The target is R-phenyllactate dehydratase activator, a bacterial protein, or possibly one domain of it. Its site is made mostly of loops and helices, with aromatic, aliphatic and charged side chains.

Target sequence: MITCGIDVGSVSSEAVVLDRSDEKFNISAYVIAPTGGDSQEAARNVFEEALARSGFSRQDIGSIVATGYGRLNIPFATKNITEISCHARGVINFFPDTKTVIDIGGQDSKVIKLDSKGSPADFLMNDKCAAGTGRFLEVMAKALDIKLTDFAFIFNSTREKVDISSTCTVFAESEIVSLIGHGIEKNRIVKGLVYSITDRIVSMVERIGLEEPVCMTGGVAKNAAVLKALEERLKLKISVPAEPQITGALGAALLG

Starting 63-residue minibinder: QIKDAKLLEAFEADNGFKAYLFSKKGEYIIPIRDPNGNVFVATFDDEEDARSKMEFLKYISER

Here is the predicted structure of the unmutated complex.
């Protein structure tokens, strides 16, 4: 059976085409693209591109499952499932023993606690502000005139940080400009930013109750500085899928 | 498809993790196999982004 999962997020959308035939289990194609201003169009575009890359025809697809923020507005989907359930199912595919999922997307973050069967037992979500998310990192990288892909190297170049006291993206940006104007080295600012993000996530983890093993998902999991800082703060190893941004879409395809 | 693609980099870890960076017609394509046997393909328009993905894959595979 061939299924498709579509994760329509506020910043990015993902599609996964999954071949579930009894002889193989295979991610035949996946697509990650910006959502932009029209979530229905974004969902259709990632679906059509993933289908084209997979080599399957539309008639081959037995089920199309929508998840994510925009899941209710995807008229060509067969059904929709909550992002919490889909992320859990997608993570278990990569790391079956996972008890805690840390998902940091473009505009939200969530911590999901899993039971012994890999089902969601509890969760906390921050979807009210961009602090502690990929959007926060992007704005701060631009303010520092640093590529986000260089954050890990810069983070590792110093043991010293400067505290970033602002929790709002706008005020944190002003704080960075002021620090630069006072001659504070950018590497110390980057280290402080990474720790301010990780402190927010650690607070959520502490409130929900940490259980190992831990898996990190979402686009921010590709940031090695954030990953390393989280491991340091939590004093444990965090598993990361080879493509951490597709676990919601993969979970949707698996549950279809 | 890898047909007519130029191999730019290969990575294979002892635990079975494999990734290969190809260039084809202005695209950059990375077939990936994880230690559990999941297979998928990452695609990029920019060589720098594709090479960053390769470095990420090496990092997570060695931990």
């Amino acid at each position: 059976m061939i299924t498709c999962g579509i994760d329509v997020g506020s910043v990015s959308s993902e599609a996964v085409v999954l071949d579930r035939s009894d002889e193989k289990f295979n991610i035949s194609a996946y697509v990650i693209a910006p959502t932009g201003g029209d979530s229905q169009e974004a969902a259709r575009n990632v679906f059509e591109e993933a289908l084209a890359r997979s080599g399957f025809s539309r008639q081959d697809i037995g089920s199309i499952v929508a998840t994510g923020y925009g899941r209710l507005n995807i008229p060509f989907a067969t059904k929709n499932i909550t992002e919490i359930s889909c992320h859990a199912r997608g993570v278990i595919n990569f790391f079956p023993d996972t008890k805690t999922v840390i998902d940091i997307g473009g505009q939200d973050s969530k911590v999901i606690k899993l039971d012994s069967k890999g089902s969601p037992a509890d969760f906390l979500m921050n979807d009210k502000c961009a602090a502690g998310t990929g959007r926060f990192l992007e704005v701060m990288a631009k303010a520092l005139d640093i590529k986000l892909t260089d954050f890990a190297f810069i983070f590792n170049s110093t043991r010293e940080k400067v505290d970033i006291s602002s929790t709002c993206t706008v005020f944190a940006e002003s704080e960075i400009v002021s620090l630069i104007g006072h001659g504070i080295e950018k590497n110390r600012i980057v280290k402080g930013l990474v720790y301010s993000i990780t402190d927010r996530i650690v607070s959520m983890v502490e409130r929900i109750g940490l259980e190992e093993p831990v898996c990190m998902t979402g686009g921010v999991a590709k940031n090695a500085a954030v990953l390393k800082a989280l491991e340091e703060r939590l004093k444990l190893k965090i598993s990361v899928p080879a493509e951490p941004q597709i676990t919601g879409a993969l979970g949707a395809a698996l549950l279809g | 498809q890898i047909k007519d693609a130029k191999l730019l980099e290969a990575f294979e870890a002892d635990n079975g993790f494999k990734a290969y960076l190809f260039s084809k017609k202005g695209e950059y394509i990375i077939p990936i196999r994880d230690p559990n046997g999941n297979v998928f393909v990452a695609t990029f328009d920019d060589e720098e982004d594709a090479r960053s993905k390769m470095e990420f894959l090496k990092y997570i595979s060695e931990r």

Every structure here is predicted, and every binding outcome is computed from those structures rather than measured. Mutations are always in the binder, and each candidate is built from and compared with the current lead, initially the starting design.

## Candidate 1

Asn36Arg + Phe40Ile is predicted to improve binding and becomes the current lead. Binder loop residue 36 trades a hydrogen bond to the target's Phe94 backbone for packing against Pro96. On binder strand 4, Ile40 keeps target Ile27, Tyr30 and Phe94 but loses Ala242. Its neighbours Val39 and Val41 gain backbone hydrogen bonds with target Ile27. The smaller side chain may let the strand settle closer, though neither mutation is tested alone.

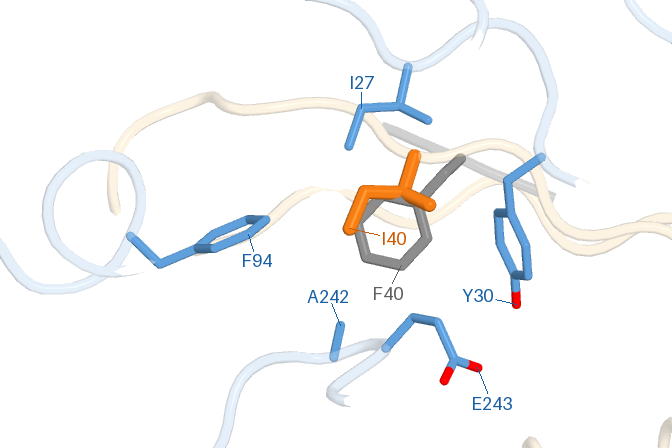
Phe40Ile, with the old side chain gray, the new one orange, and target residues including Ile27, Tyr30 and Phe94 blue. Only one of the repeated predictions is pictured each time, with dashes for its possible hydrogen bonds; the text goes by what most predictions agree on, which may be fewer bonds.

## Candidate 2

With Ile40Val + Arg63Leu, predicted binding is weaker. Val40 retains the same partners. At the binder's C-terminus, however, Leu63 touches target Val240 in place of arginine's Leu227 packing, Glu231 salt bridge and hydrogen bond to the Ile238 backbone. Losing those polar links is the likelier cause.

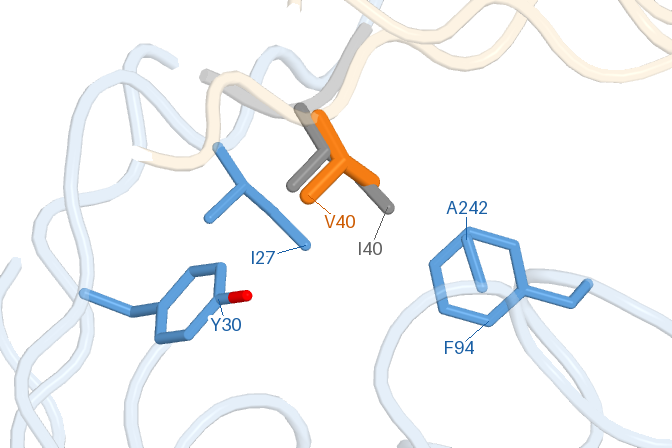
Ile40Val beside target Ile27, Tyr30 and Phe94.

## Candidate 3

Phe17Leu + Ile40Leu comes out ahead in the prediction and is carried forward. Residue 17, on binder strand 2, has no stable contact before or after, and Leu40 keeps target Ile27, Tyr30 and Phe94. Binder Phe56 regains target Val240, lost in candidate 1, while the backbone bonds to Ile27 disappear. These contacts don't clearly explain the gain.

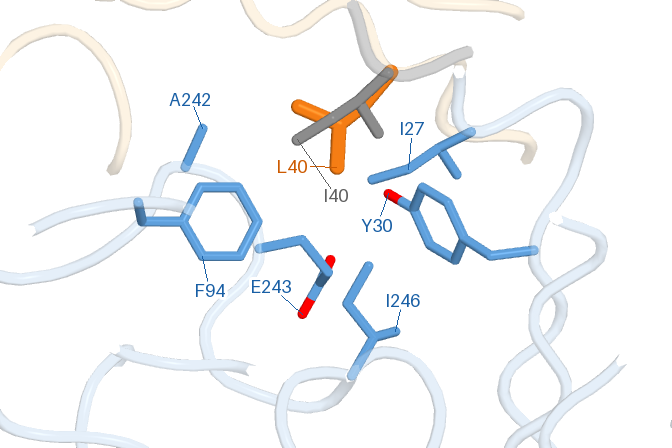
Ile40Leu among target Ile27, Tyr30, Phe94 and Ala242.

## Candidate 4

Glu48Val + Tyr59Met leaves predicted binding about the same, so the current lead stays. Both sit on the binder's helix. Val48 gives up a salt bridge to target Lys147, while Met59 covers target Ala224 and Leu227 as tyrosine does. That salt bridge seems dispensable.

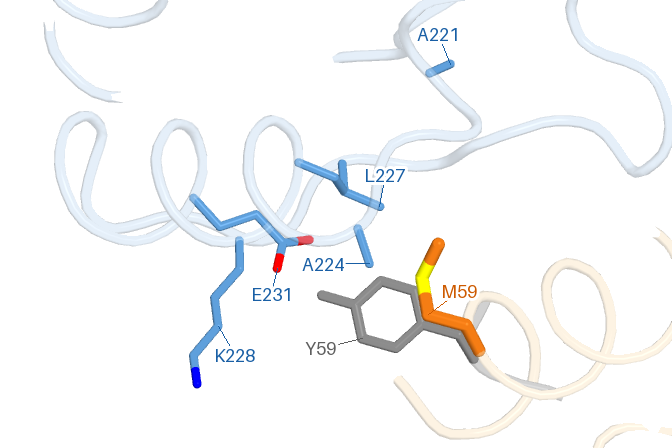
Tyr59Met near target Ala224 and Leu227.

## Candidate 5

Val39Thr + Ser52Tyr ties in the prediction and is not kept. Binder residue 39 only grazes the target either way. On the helix, Tyr52 turns a marginal contact with target Thr149 into packing and hydrogen-bonds to the Lys222 backbone. Extra contacts need not bring a net gain.

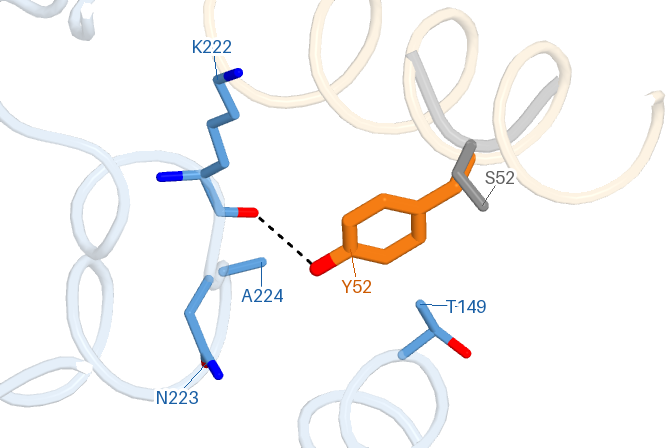
Ser52Tyr beside target Thr149 and Lys222.

## Candidate 6

Predicted binding is much weaker with Phe56Met + Tyr59His. On the binder's helix, Met56 keeps target Lys222 and Pro244 but loses Val240, and His59 keeps Ala224 but loses Leu227. Binder Leu40 also leaves target Phe94. A flexible chain and a smaller, more polar ring probably cover this hydrophobic surface poorly.

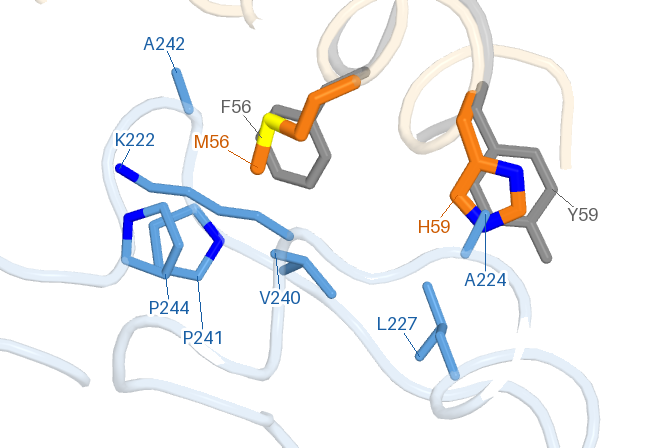
Phe56Met + Tyr59His with target Lys222, Ala224, Leu227 and Val240.

## Candidate 7

Asn38Ile + Val41Thr is more likely to bind, by the model, and becomes the current lead. On binder strand 4, residue 38 still rests against target Phe94, and residue 41 still only brushes Tyr30. Binder Arg36 gains a hydrogen bond to the target's Asn93 backbone, and the binder's Val39 backbone gains one to target Asn26, although Leu40 loses Phe94. Isoleucine may suit the aromatic ring better than an amide, but the credit belongs to the pair.

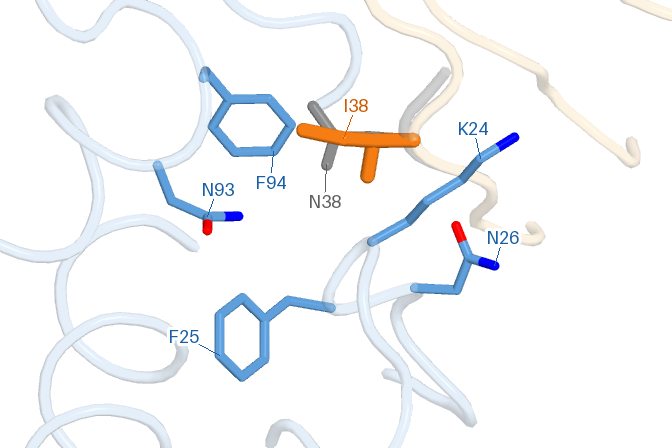
Asn38Ile near target Asn26, Asn93 and Phe94.

## Candidate 8

Arg36Tyr + Arg63Gln is predicted to impair binding. Tyr36 lies against target Phe95 and Pro96 without the Asn93 hydrogen bond. Gln63 contacts only target Lys237, giving up Leu227, Glu231 and Ile238. Shorter and neutral, glutamine cannot replace the salt bridge, which plausibly contributes.

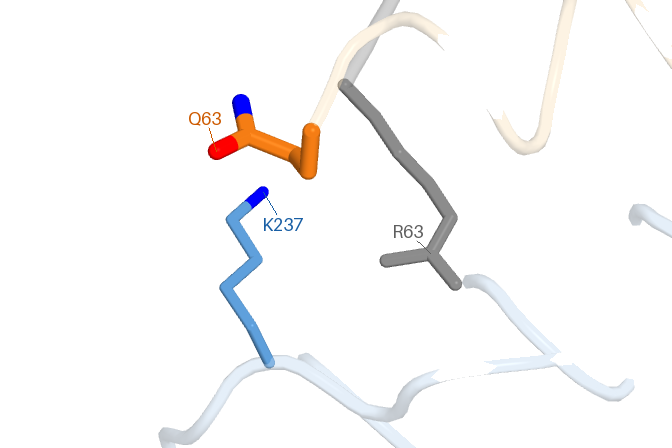
Arg63Gln near target Lys237, with the old binder overlaid on the new pose.

## Candidate 9

Gln1Arg + Lys25Asp makes no real difference to predicted binding and is set aside. Both binder loop positions lack lasting target contacts before and after, so their charges probably matter little.

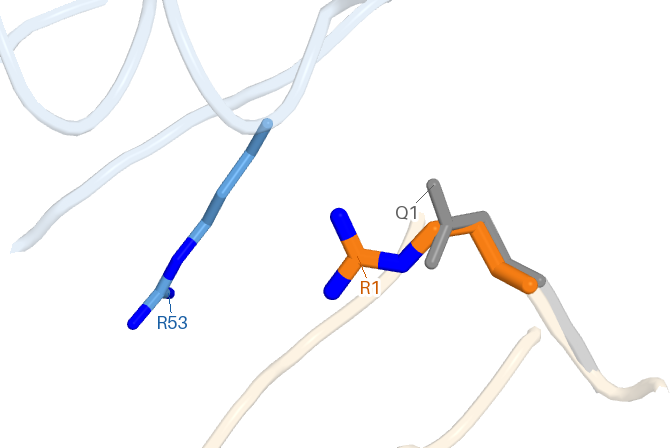
Gln1Arg shown with target Arg53.

## Candidate 10

Arg36Phe + Ile60Pro comes out far behind in the prediction. Phe36 exchanges target Asn93 and Pro96 for Phe95, and Pro60 loses isoleucine's contact with target Val240. Proline lacks a backbone NH and may also distort the binder's helix, though its effect isn't isolated.

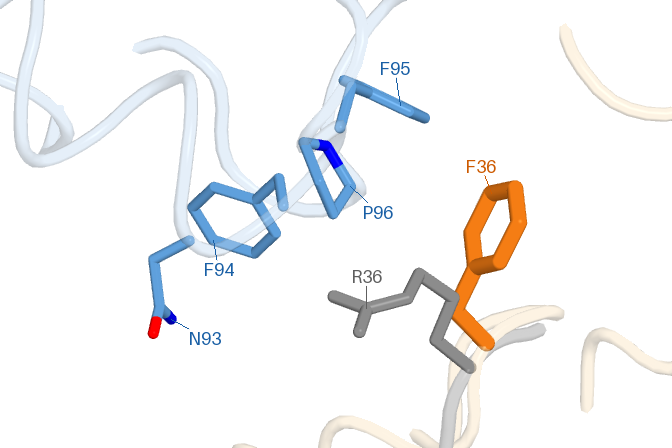
Arg36Phe beside target Asn93, Phe95 and Pro96.

## Candidate 11

Predicted binding holds level with Val39Glu + Lys53Tyr, and the current lead stands. Binder residue 39 hydrogen-bonds to target Asn26 and Ile27 through its backbone, which glutamate preserves. On the helix, Tyr53 keeps the bond to the target's Ala242 backbone and packs against Lys222. It removes both a salt bridge with target Glu243 and a like-charge pairing with Lys222, changes that may cancel.

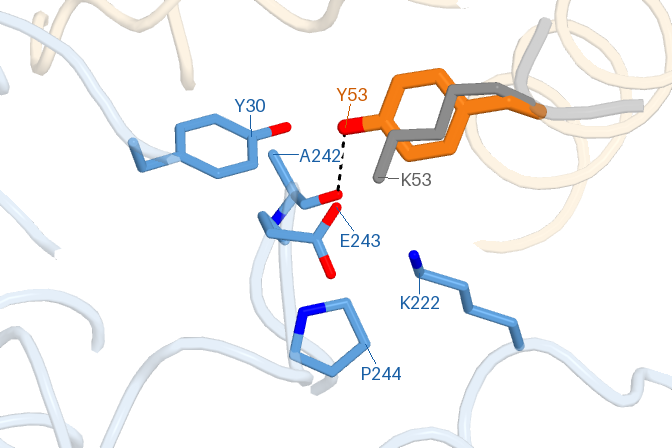
Lys53Tyr among target Lys222, Ala242 and Glu243.

## Candidate 12

Asp49Glu + Lys53Tyr is a draw in the prediction and is not adopted. Binder helix residue 49 makes no consistent contact in either form, and Tyr53 repeats the same exchange, supporting the idea of an even trade.

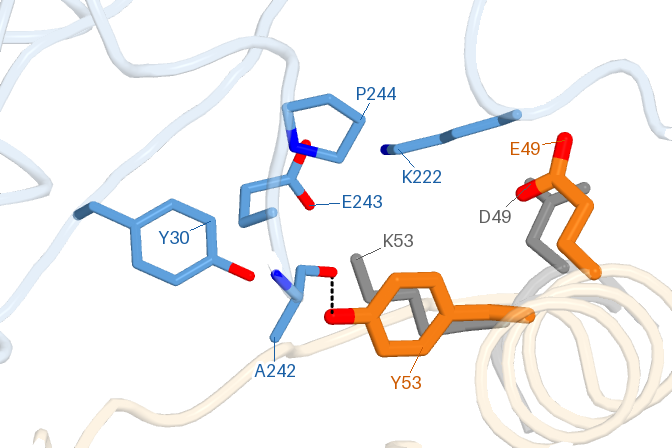
Asp49Glu + Lys53Tyr with target Lys222, Ala242 and Glu243.

## Candidate 13

By the model, Asp34Glu + Arg63Tyr is less likely to bind. On binder strand 3, the longer Glu34 packs against target Phe94 and Ala242 and hydrogen-bonds to the latter's backbone. Tyr63, however, touches only target Lys237. Losing arginine's network apparently outweighs the additions.

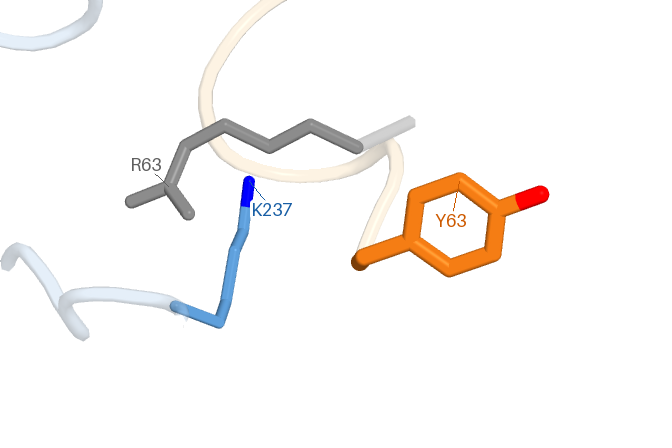
Arg63Tyr near target Lys237, with the old binder superimposed on the new pose.

## Candidate 14

Leu40Arg + Ser52Ala is predicted to impair binding severely. The model cannot place this binder reliably, so its contacts are unknown. In the current lead, Ser52 merely skims target Thr149, whereas Leu40 sits against target Ile27, Tyr30 and Ala242. Putting a charge into that hydrophobic patch is the likelier problem.

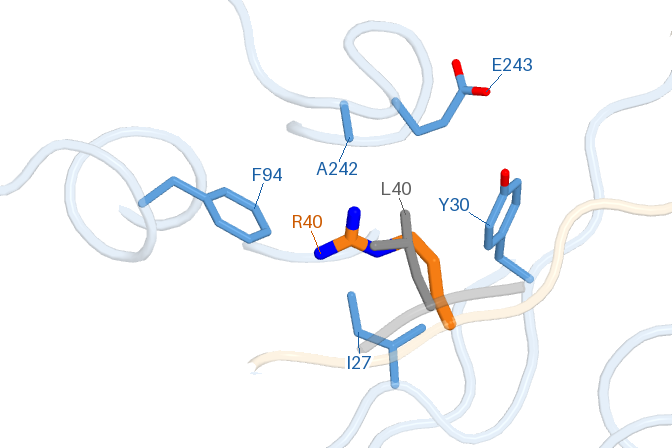
Leu40Arg shown with target Ile27, Tyr30 and Ala242.

## Candidate 15

With Ile32Phe + Asp34Ser, both on binder strand 3, predicted binding is far weaker. Phe32 reaches target Tyr30 and Ala242 where isoleucine hardly makes contact, and residue 34 stays marginal. Binder Arg36 shifts its hydrogen bond from target Asn93 to Phe94, and binder Val39 loses target Asn26. The bulky ring may displace the neighbouring strand.

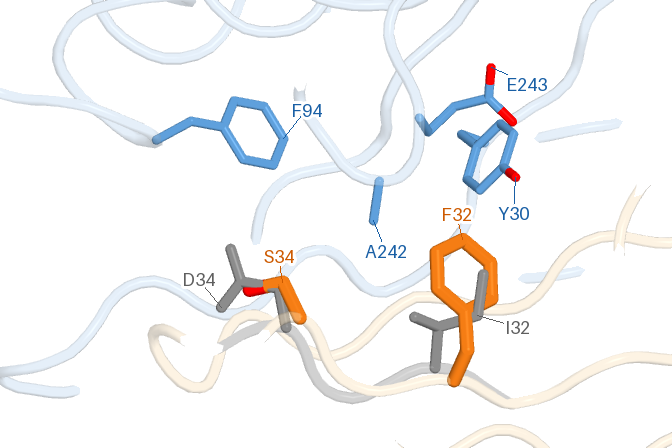
Ile32Phe + Asp34Ser near target Tyr30, Phe94 and Ala242.

## Candidate 16

Val39Met + Phe56Trp finishes about even in the prediction and is not retained. Met39 preserves valine's contacts. The larger Trp56 adds target Ala221 and Ala242, including a hydrogen bond to the Ala221 backbone. Meanwhile, binder Tyr59 and Ile60 lose target Leu227 and Val240 respectively, perhaps offsetting this.

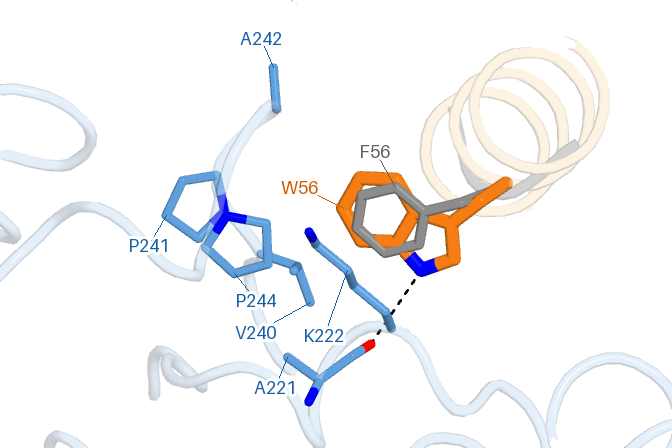
Phe56Trp among target Ala221, Lys222, Val240 and Pro244.

## Candidate 17

Val39Leu + Tyr59Phe leaves predicted binding essentially unchanged, so the current lead remains. Leu39 keeps the backbone bonds, and Phe59 still covers target Ala224 and Leu227, suggesting that the tyrosine hydroxyl is unnecessary.

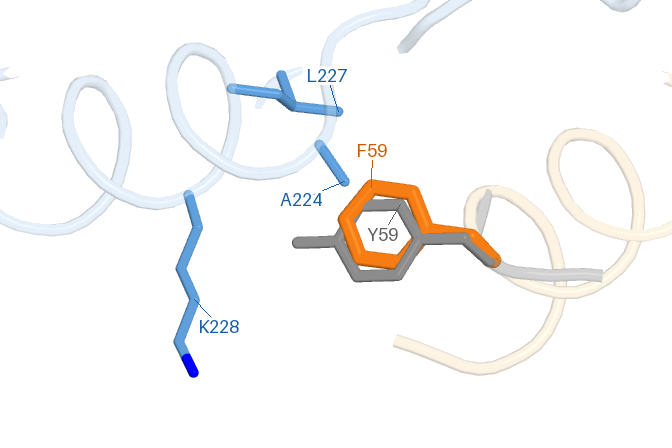
Tyr59Phe beside target Ala224, Leu227 and Lys228.

## What the predictions favor

The best design is candidate 7, carrying Phe17Leu + Asn36Arg + Asn38Ile + Phe40Leu + Val41Thr. Its predicted binding is far stronger than the starting design's, and its interface is modelled with confidence.

Final sequence: QIKDAKLLEAFEADNGLKAYLFSKKGEYIIPIRDPRGIVLTATFDDEEDARSKMEFLKYISER

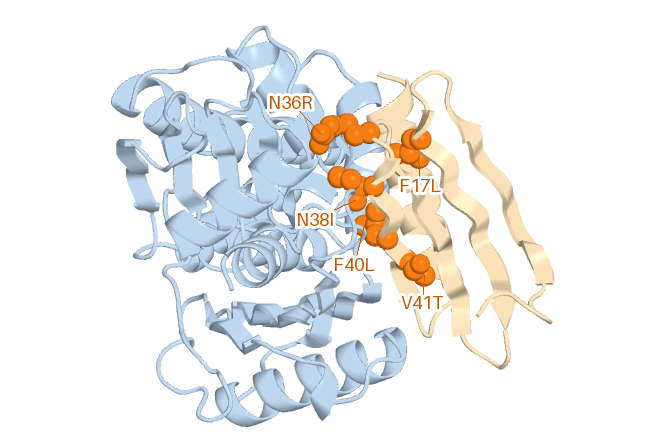
The final complex, with the target pale blue, the binder pale orange and the mutated side chains as orange spheres.

On binder strand 4, the predictions favor leucine at 40 against target Ile27, Tyr30 and Ala242, and isoleucine at 38, introduced together with Thr41, against target Phe94. Binder position 39 bonds through its backbone and accepts varied side chains. In the preceding loop, Arg36 appears preferable to aromatics, although those are only tried alongside other suspect mutations.

Along the binder's helix, the predictions favor an aromatic at 56, a side chain at 59 that reaches target Leu227 (tyrosine, phenylalanine or methionine), and isoleucine at 60 against target Val240. Binder position 63 appears to need arginine, which links target Glu231 and the Ile238 backbone: every candidate replacing it falls behind. The salt bridges from binder positions 48 and 53 look optional.

Since all mutations come in pairs, individual blame is inferred, but the predictions argue against a charge at binder position 40, proline at 60, Phe32 combined with Ser34, and Met56 combined with His59.